Interface substitutions in a minibinder against a putative cupin domain-containing protein

The starting design is an 81-residue minibinder that meets its target, a putative cupin domain-containing protein from Pseudomonadota, through its third helix and the long C-terminal loop that follows. All structures and binding effects described here are computed rather than measured.

Target sequence: MSGNLFAGLPSAPEADEHFEQLHAGAGVRIERIVSTGQCSPPGFWYEQPDDEWVVLLSGSAQLRLADEAAPRMLRPGDWVFIPARARHRVEATDPEQVSVWLAVHLPAATV

Starting design: GLEEDFARFRRLIEENADDEEELLRIGRELAERVKAARAAGDRRAIREYREIYLAAYLARQERFPGSDELFPGIRDVFPPI

This is the structural model for those sequences.
């Protein structure tokens, strides 16, 4: 099975992001996320029990980690490791270009 | 119906704003409602339950900001990025 992360992209802004699981196994999930200008709801912070490694492949984004004073400005090629339970939110995604993300979720290390 | 269910959950959130355990339970129930609405393809119900879920989430965060409890259903309601 193979594919292209830039295939099947929306041609116009949509109300919701596209979320597609590309693979899952051994506690790992690999997902494509497509944003057309969406951002996290006001006051809402994502938090999850797994580690996440995410890369932006097109577009742009502002990712805010709760323990940082300012959002990280992401351009294509930038990646971020988000440890388990780290609260984060997307404050903006590119309003004029499709933003494509690849996210890998991994089990957090346990004792 | 759905309108009555929406109103009921909004009222439950208001009535239980100082009860973390109840807010977490309400969040779990709303996440189940979002999953059911998604399976049925009911986009309006998805949107309404998400809004109500967000209200429960915000009420918990406001009243219990230091809590270590993971609010339930985050990924089911709002897929991460």
């Amino acid at each position: 099975m193979s594919g292209n992360l830039f295939a099947g992209l929306p041609s116009a802004p949509e109300a919701d992001e596209h979320f597609e699981q590309l693979h899952a196994g051994a506690g790992v999930r690999i997902e494509r996320i497509v944003s057309t200008g969406q951002c996290s709801p006001p006051g809402f912070w994502y938090e999850q029990p797994d580690d996440e490694w995410v890369v932006l492949l097109s577009g742009s984004a502002q990712l805010r980690l709760a323990d940082e004073a300012a959002p990280r400005m992401l351009r294509p090629g930038d990646w971020v490791f988000i440890p388990a339970r780290a609260r984060h939110r997307v404050e903006a995604t590119d309003p004029e270009q499709v933003s494509v993300w690849l996210a890998v979720h991994l089990p957090a290390a346990t004792v | 119906g759905l309108e009555e269910d929406f109103a009921r959950f909004r009222r439950l959130i208001e009535e239980n704003a100082d009860d973390e355990e109840e807010l977490l339970r309400i969040g779990r129930e709303l996440a189940e409602r979002v999953k059911a609405a998604r399976a049925a393809g009911d986009r309006r119900a998805i949107r309404e339950y998400r809004e109500i879920y967000l209200a429960a989430y915000l009420a918990r965060q406001e009243r219990f900001p230091g809590s270590d409890e993971l609010f339930p259903g985050i990924r089911d309601v709002f897929p991460p990025i």

On the binder's third helix, Arg50 forms a salt bridge with target Asp16, while Leu54, Tyr57 and Leu58 cover the target loop from Pro41 to Trp45. In the binder's loop, Asp68 pairs with target Arg85, Leu70 rests on target Glu47 and Pro49, and Ile74 and Phe78 lie against target Phe44 and Tyr46. The terminal Ile81 reaches a hydrophobic patch on the target's strands. Each variant is made from and compared with the template, meaning the best design so far.

For the Leu58Glu, Arg75Lys and Ile81Leu variant, predicted affinity relative to the template falls sharply. In the template, Leu58 covers target Gly43, Arg75 pairs with target Glu31, and Ile81 meets target Ile33, Val90 and Trp101. The variant cannot be placed reliably, so its contacts are unknown and no single substitution can be blamed.

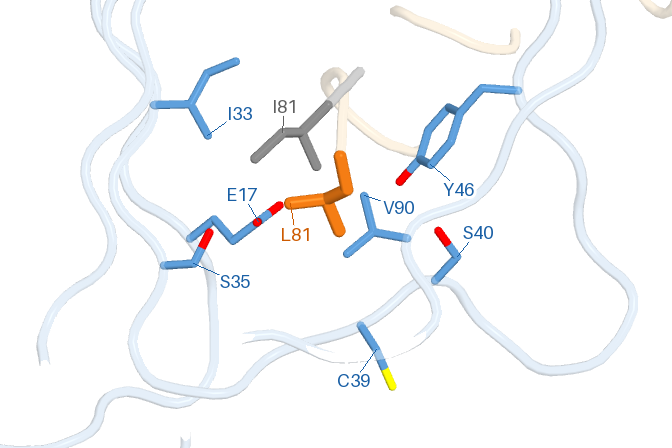
Ile81Leu is overlaid on the template's pose near target Ile33, Tyr46 and Val90, with the old side chain gray, the new one orange and target residues blue. Dashes in these pictures mark polar contacts in a single prediction; a bond that most other predictions lack is treated as absent in the text.

The binder carrying Leu54Trp and Ile74Tyr greatly underperforms the template in modelled binding. Both original side chains touch target Phe44, with Leu54 also against target Pro41 and Ile74 against target Tyr46. Larger rings may crowd this shared surface, but there is no dependable pose to confirm it.

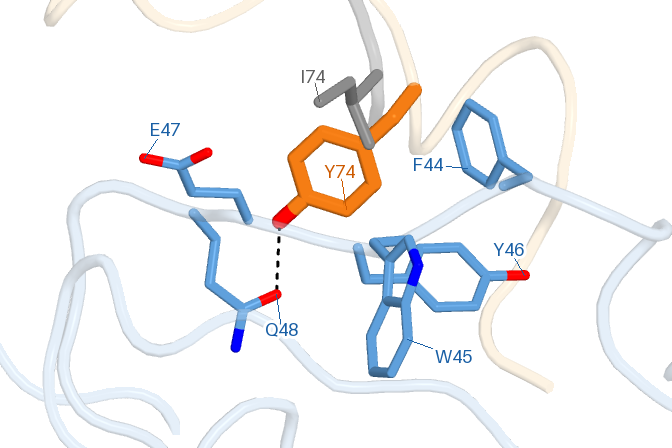
Ile74Tyr is shown with target Phe44, Trp45 and Tyr46.

With Tyr57Trp and Leu58Ile, predicted binding deteriorates severely. Tyr57 lies on target Phe44 and hydrogen-bonds to the backbone of target Trp45, while Leu58 covers target Gly43. Tryptophan lacks the tyrosine hydroxyl, and β-branched isoleucine suits a helix less well than leucine. Either could matter, although the variant's placement is uncertain.

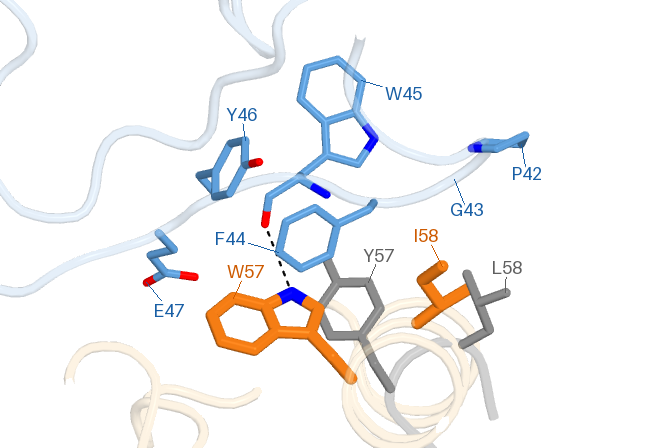
Tyr57Trp and Leu58Ile appear beside target Gly43, Phe44 and Trp45.

The verdict on Arg50Glu, Tyr53His and Leu58Gly is much reduced binding in the prediction. Glutamate reverses the charge that pairs with target Asp16, and glycine removes the side chain over target Gly43 and may loosen the helix. Tyr53 only grazes target Phe44. No trustworthy pose emerges, so these explanations remain inferences.

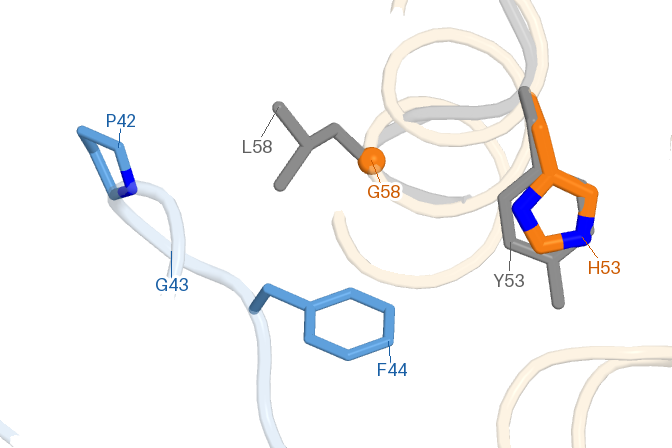
Leu58Gly and Tyr53His are overlaid on the template's pose near target Pro42, Gly43 and Phe44.

For the Leu54His, Gln61Glu and Ile74Gln variant, predicted affinity rises sharply. His54 keeps the contact with target Pro41 and trades target Phe44 for Pro42, hydrogen-bonding to its backbone. Glu61 forms a salt bridge with target Arg87, which Gln61 scarcely reaches, although binder Arg60 now also lies near that positive charge. Gln74 stays against target Phe44 and Tyr46 and adds a hydrogen bond to the backbone of target Glu47. The gain plausibly comes from adding polar bonds while retaining packing, but it cannot be assigned to one substitution. This variant becomes the template.

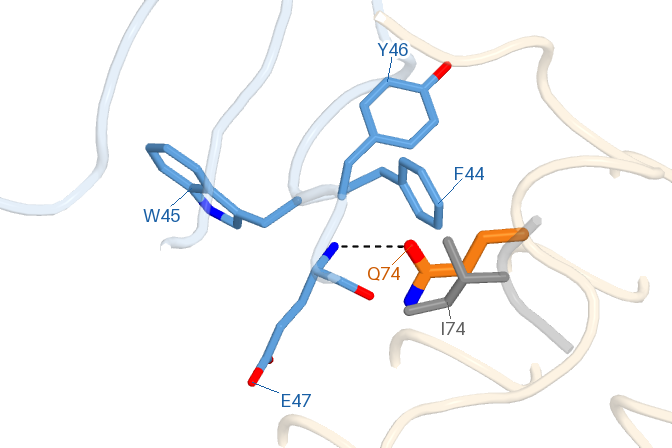
Ile74Gln is shown with target Phe44, Tyr46 and Glu47.

The binder carrying Gln74His and Ile81Met is predicted to underperform the new template by a wide margin. His74 preserves the bond to the backbone of target Glu47. Met81 reaches target Val54 and Leu63 but gives up target Ile33 and a backbone hydrogen bond to target His88, while Pro79 leaves target Glu17. The longer side chain may displace the tail, though the contacts do not clearly explain so large a loss.

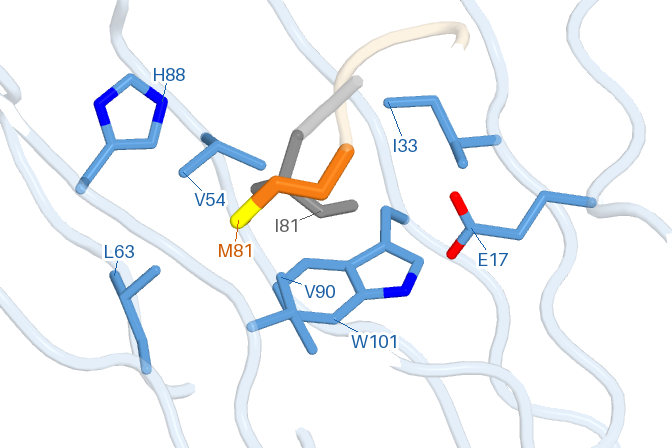
Ile81Met is drawn among target Ile33, Val54, Leu63, His88 and Trp101.

With Leu58Pro and Arg75Lys, computed binding deteriorates greatly. The template's contacts at these positions, with target Gly43 and Glu31, cannot be followed because the variant has no reliable placement. Proline probably distorts the third helix, and lysine offers fewer hydrogen bonds than arginine.

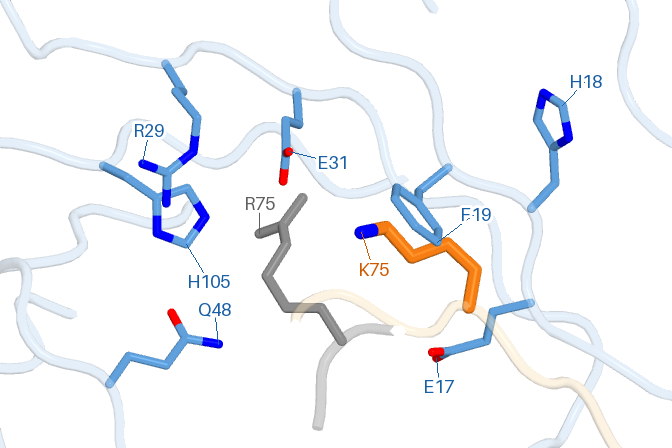
Arg75Lys is overlaid on the template's pose near target Arg29, Glu31 and His105.

The predicted verdict on His54Ser, Leu70Asp and Arg75Glu is greatly reduced binding. Serine may be too short to reach target Pro42, aspartate puts a negative charge where Leu70 meets target Glu47, and Glu75 would face its former partner, target Glu31. Repulsion is plausible, but the pose is too uncertain to show it.

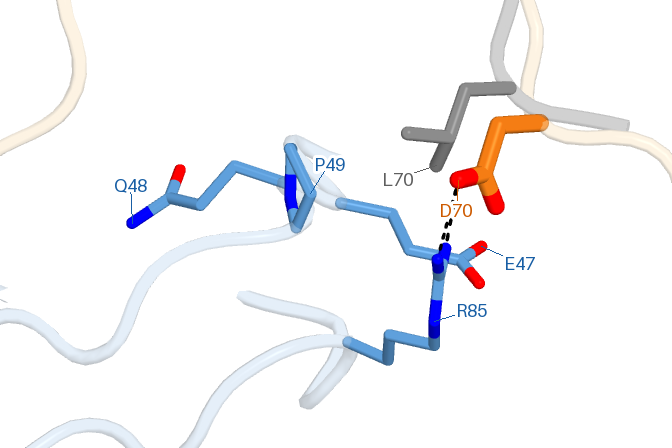
Leu70Asp is shown with target Glu47, Pro49 and Arg85.

For the Arg38His, Tyr57Trp and Phe78Asn variant, expected affinity falls steeply. Position 38, on the binder's second helix, makes no lasting contact in either form. Trp57 spreads over target Gly43, Phe44 and Trp45 but loses the backbone hydrogen bond, while His54 leaves target Pro42 and Leu58 leaves target Gly43. Asn78 still touches target Tyr46 but loses the backbone bond to it and the packing against target Pro41 and Phe44. Both changes may loosen the hold on this target loop.

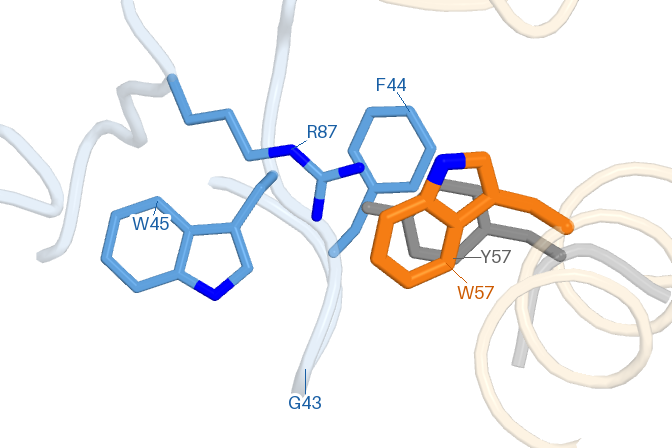
Tyr57Trp appears beside target Gly43, Phe44, Trp45 and Arg87.

The binder carrying Pro80Leu and Ile81Pro outperforms the template in predicted binding. Whereas Pro80 touches only target Tyr46, Leu80 also reaches target Glu17, Cys39 and Val90, and its backbone hydrogen-bonds to that tyrosine, possibly through the amide hydrogen that proline lacks. Pro81 remains on the hydrophobic patch, against target Ile33, Val54 and Trp101. Elsewhere, Gln74 gains a bond to the backbone of target Trp45, and Asp68 loses its salt bridge with target Arg85. The pair seems to seat the tail more fully, and both substitutions join the template.

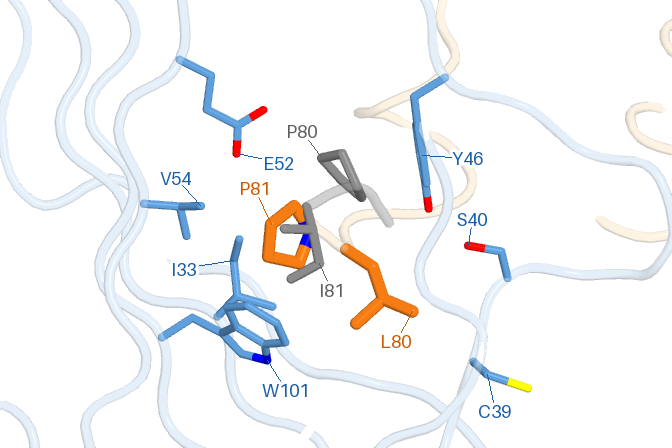
Pro80Leu and Ile81Pro are drawn among target Ile33, Cys39, Tyr46, Val54 and Trp101.

With Tyr57Arg and Leu80Ser, modelled binding deteriorates sharply. Arg57 keeps the tyrosine's contacts with target Phe44 and Trp45 but brings a positive charge close to target Arg87. Ser80 touches only target Tyr46, and His54 loses its packing against target Pro41 and Pro42. Repulsion and a poorly filled tail site probably both contribute.

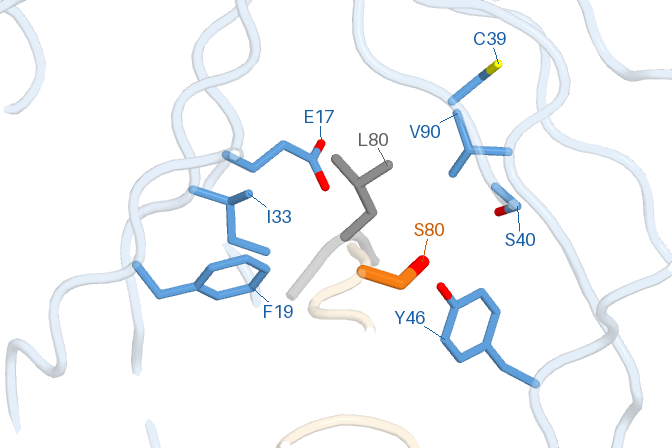
Leu80Ser is shown with target Glu17, Cys39, Tyr46 and Val90.

The verdict on Arg50Pro, Asp68Asn and Leu80Ala is reduced predicted binding. Pro50 forfeits the salt bridges with target Asp16 and Glu17, whereas Asn68 retains the backbone bond to target Arg85. Ala80, like serine, reaches only target Tyr46, which is consistent with a preference for a larger side chain here.

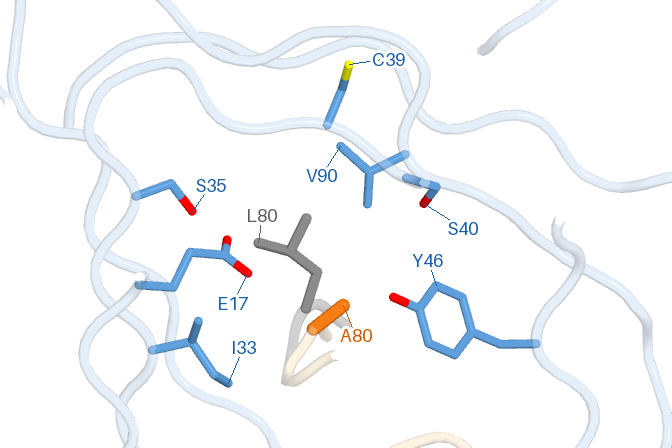
Leu80Ala appears near target Cys39, Tyr46 and Val90.

For the Arg75Val and Pro81Asp variant, computed affinity falls. In the current template, Arg75 forms salt bridges with target Glu31 and Glu52 and a hydrogen bond with target His105, while valine merely brushes target Phe19 and Gln48. Asp81 gains hydrogen bonds to target Gln48 and His88 but leaves the hydrophobic patch and approaches target Glu52. Both changes make the binder more negative beside an acidic surface, which is probably unfavorable.

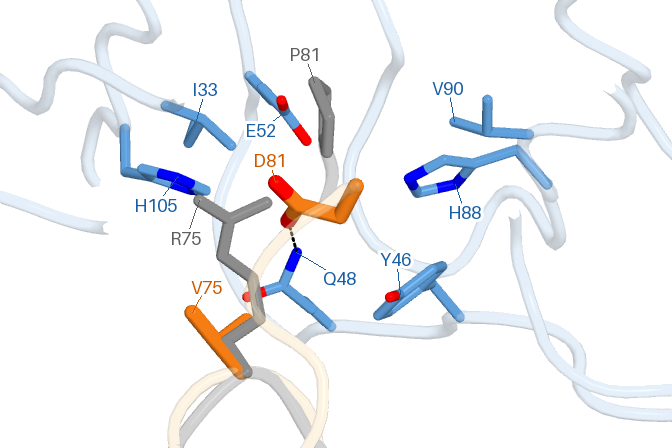
Pro81Asp and Arg75Val are shown with target Ile33, Gln48, Glu52, His88 and His105.

The binder carrying Leu58Ser and Leu70Lys falls far short of the template in modelled binding. Ser58 no longer covers target Gly43. Lys70 loses the leucine's contacts with target Pro49 and Arg85 and only skims target Glu47, forming no salt bridge. Nonpolar packing appears valuable at one or both sites.

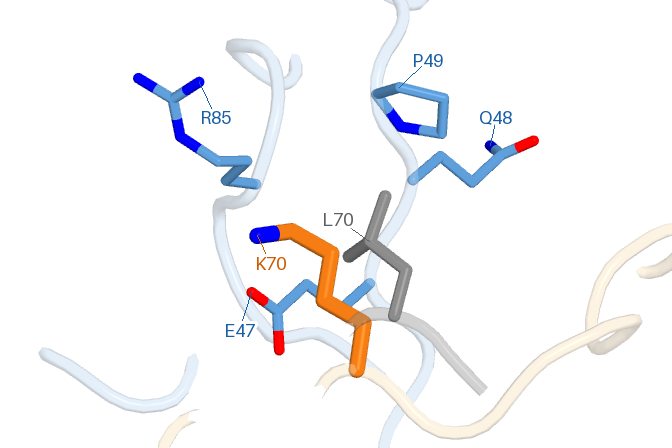
Leu70Lys is drawn beside target Glu47, Pro49 and Arg85.

With His54Leu, Leu70Gly and Gln74Asp, predicted binding deteriorates. Restoring Leu54 recovers the contact with target Phe44 but sacrifices the backbone bond to target Pro42, and Gly70 makes almost no contact. Asp74 keeps its hydrogen bonds to target Glu47 and Gln48 but loses the one to the backbone of target Trp45, perhaps because it is shorter and lacks glutamine's donor group.

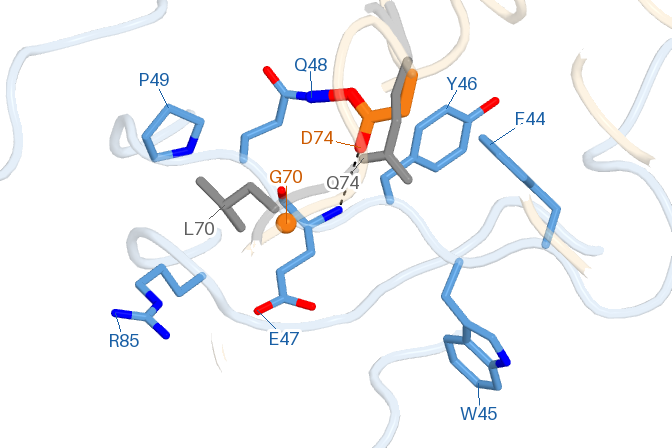
Gln74Asp and Leu70Gly are shown with target Phe44 through Pro49 and Arg85.

The computed verdict on Leu70Tyr and Phe78Trp is reduced binding. Tyr70 keeps the leucine's partners, adds target Gln48 and hydrogen-bonds to target Arg85. Trp78 stays on target Pro41 and Phe44 and keeps its backbone bond to target Tyr46, but no longer packs against that residue. This loss may outweigh the gains, though the contacts alone do not settle the cause.

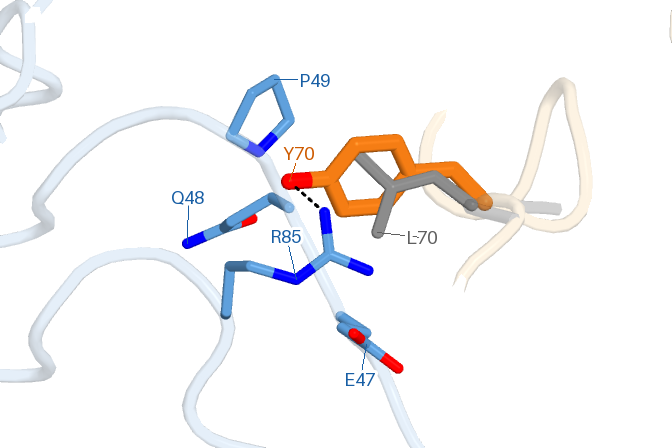
Leu70Tyr appears beside target Glu47, Gln48, Pro49 and Arg85.

For the Leu70Asp and Gln74Met variant, predicted affinity falls sharply. Asp70 gains a salt bridge with target Arg85 but gives up the leucine's packing, and Asp68 loses its backbone bond to the same arginine. Met74 still lies against target Phe44 and Tyr46 but makes none of glutamine's hydrogen bonds. The new ion pairs, including one between Arg38 and target Asp16, apparently cannot compensate.

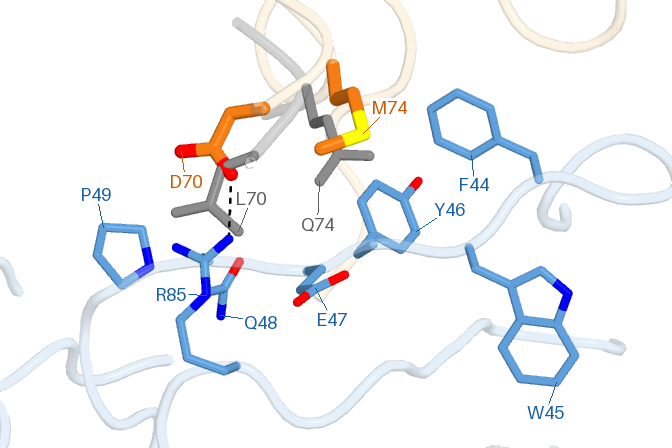
Gln74Met and Leu70Asp are drawn with target Phe44, Tyr46, Glu47 and Arg85.

The best design overall carries Leu54His, Gln61Glu, Ile74Gln, Pro80Leu and Ile81Pro. It is predicted to bind far better than the starting design, and its interface is modelled with confidence.

Final design: GLEEDFARFRRLIEENADDEEELLRIGRELAERVKAARAAGDRRAIREYREIYHAAYLAREERFPGSDELFPGQRDVFPLP

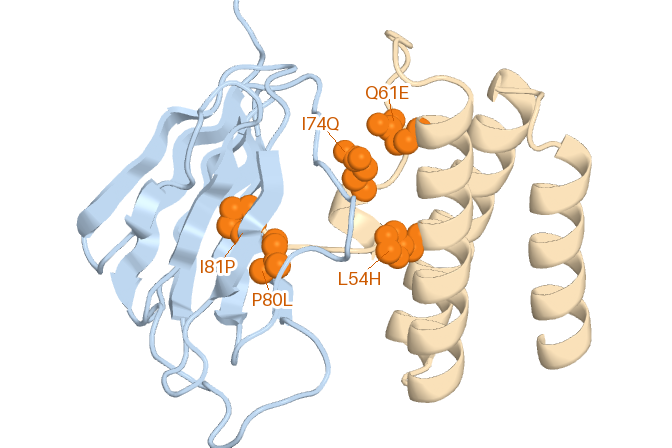
The final complex is shown with the target pale blue, the binder pale orange and the side chains that differ from the start as orange spheres.

Because every variant combines substitutions, preferences at single positions are inferred. The predictions favor a binder that covers the target loop from Pro41 to Pro49 while hydrogen-bonding to its backbone. Binder His54, Tyr57 and Gln74 do both, pairing a surface for packing with a polar tip, while Leu58, Leu70 and Phe78 supply nonpolar cover. At the binder's tail, the favored arrangement is a sizeable aliphatic residue at 80 followed by a compact nonpolar one at 81, against target Ile33, Val54 and Trp101. Around this core, the predictions favor complementary charges: Arg50 facing target Asp16 and Glu17, Glu61 facing target Arg87, and Arg75 facing target Glu31 and Glu52.

The predictions disfavor binders with proline or glycine in the third helix, tryptophan at 54, 57 or 78, small or charged replacements for the interface leucines, or new charges beside like charges on the target. They tend to reward an added polar bond when the surrounding packing is preserved.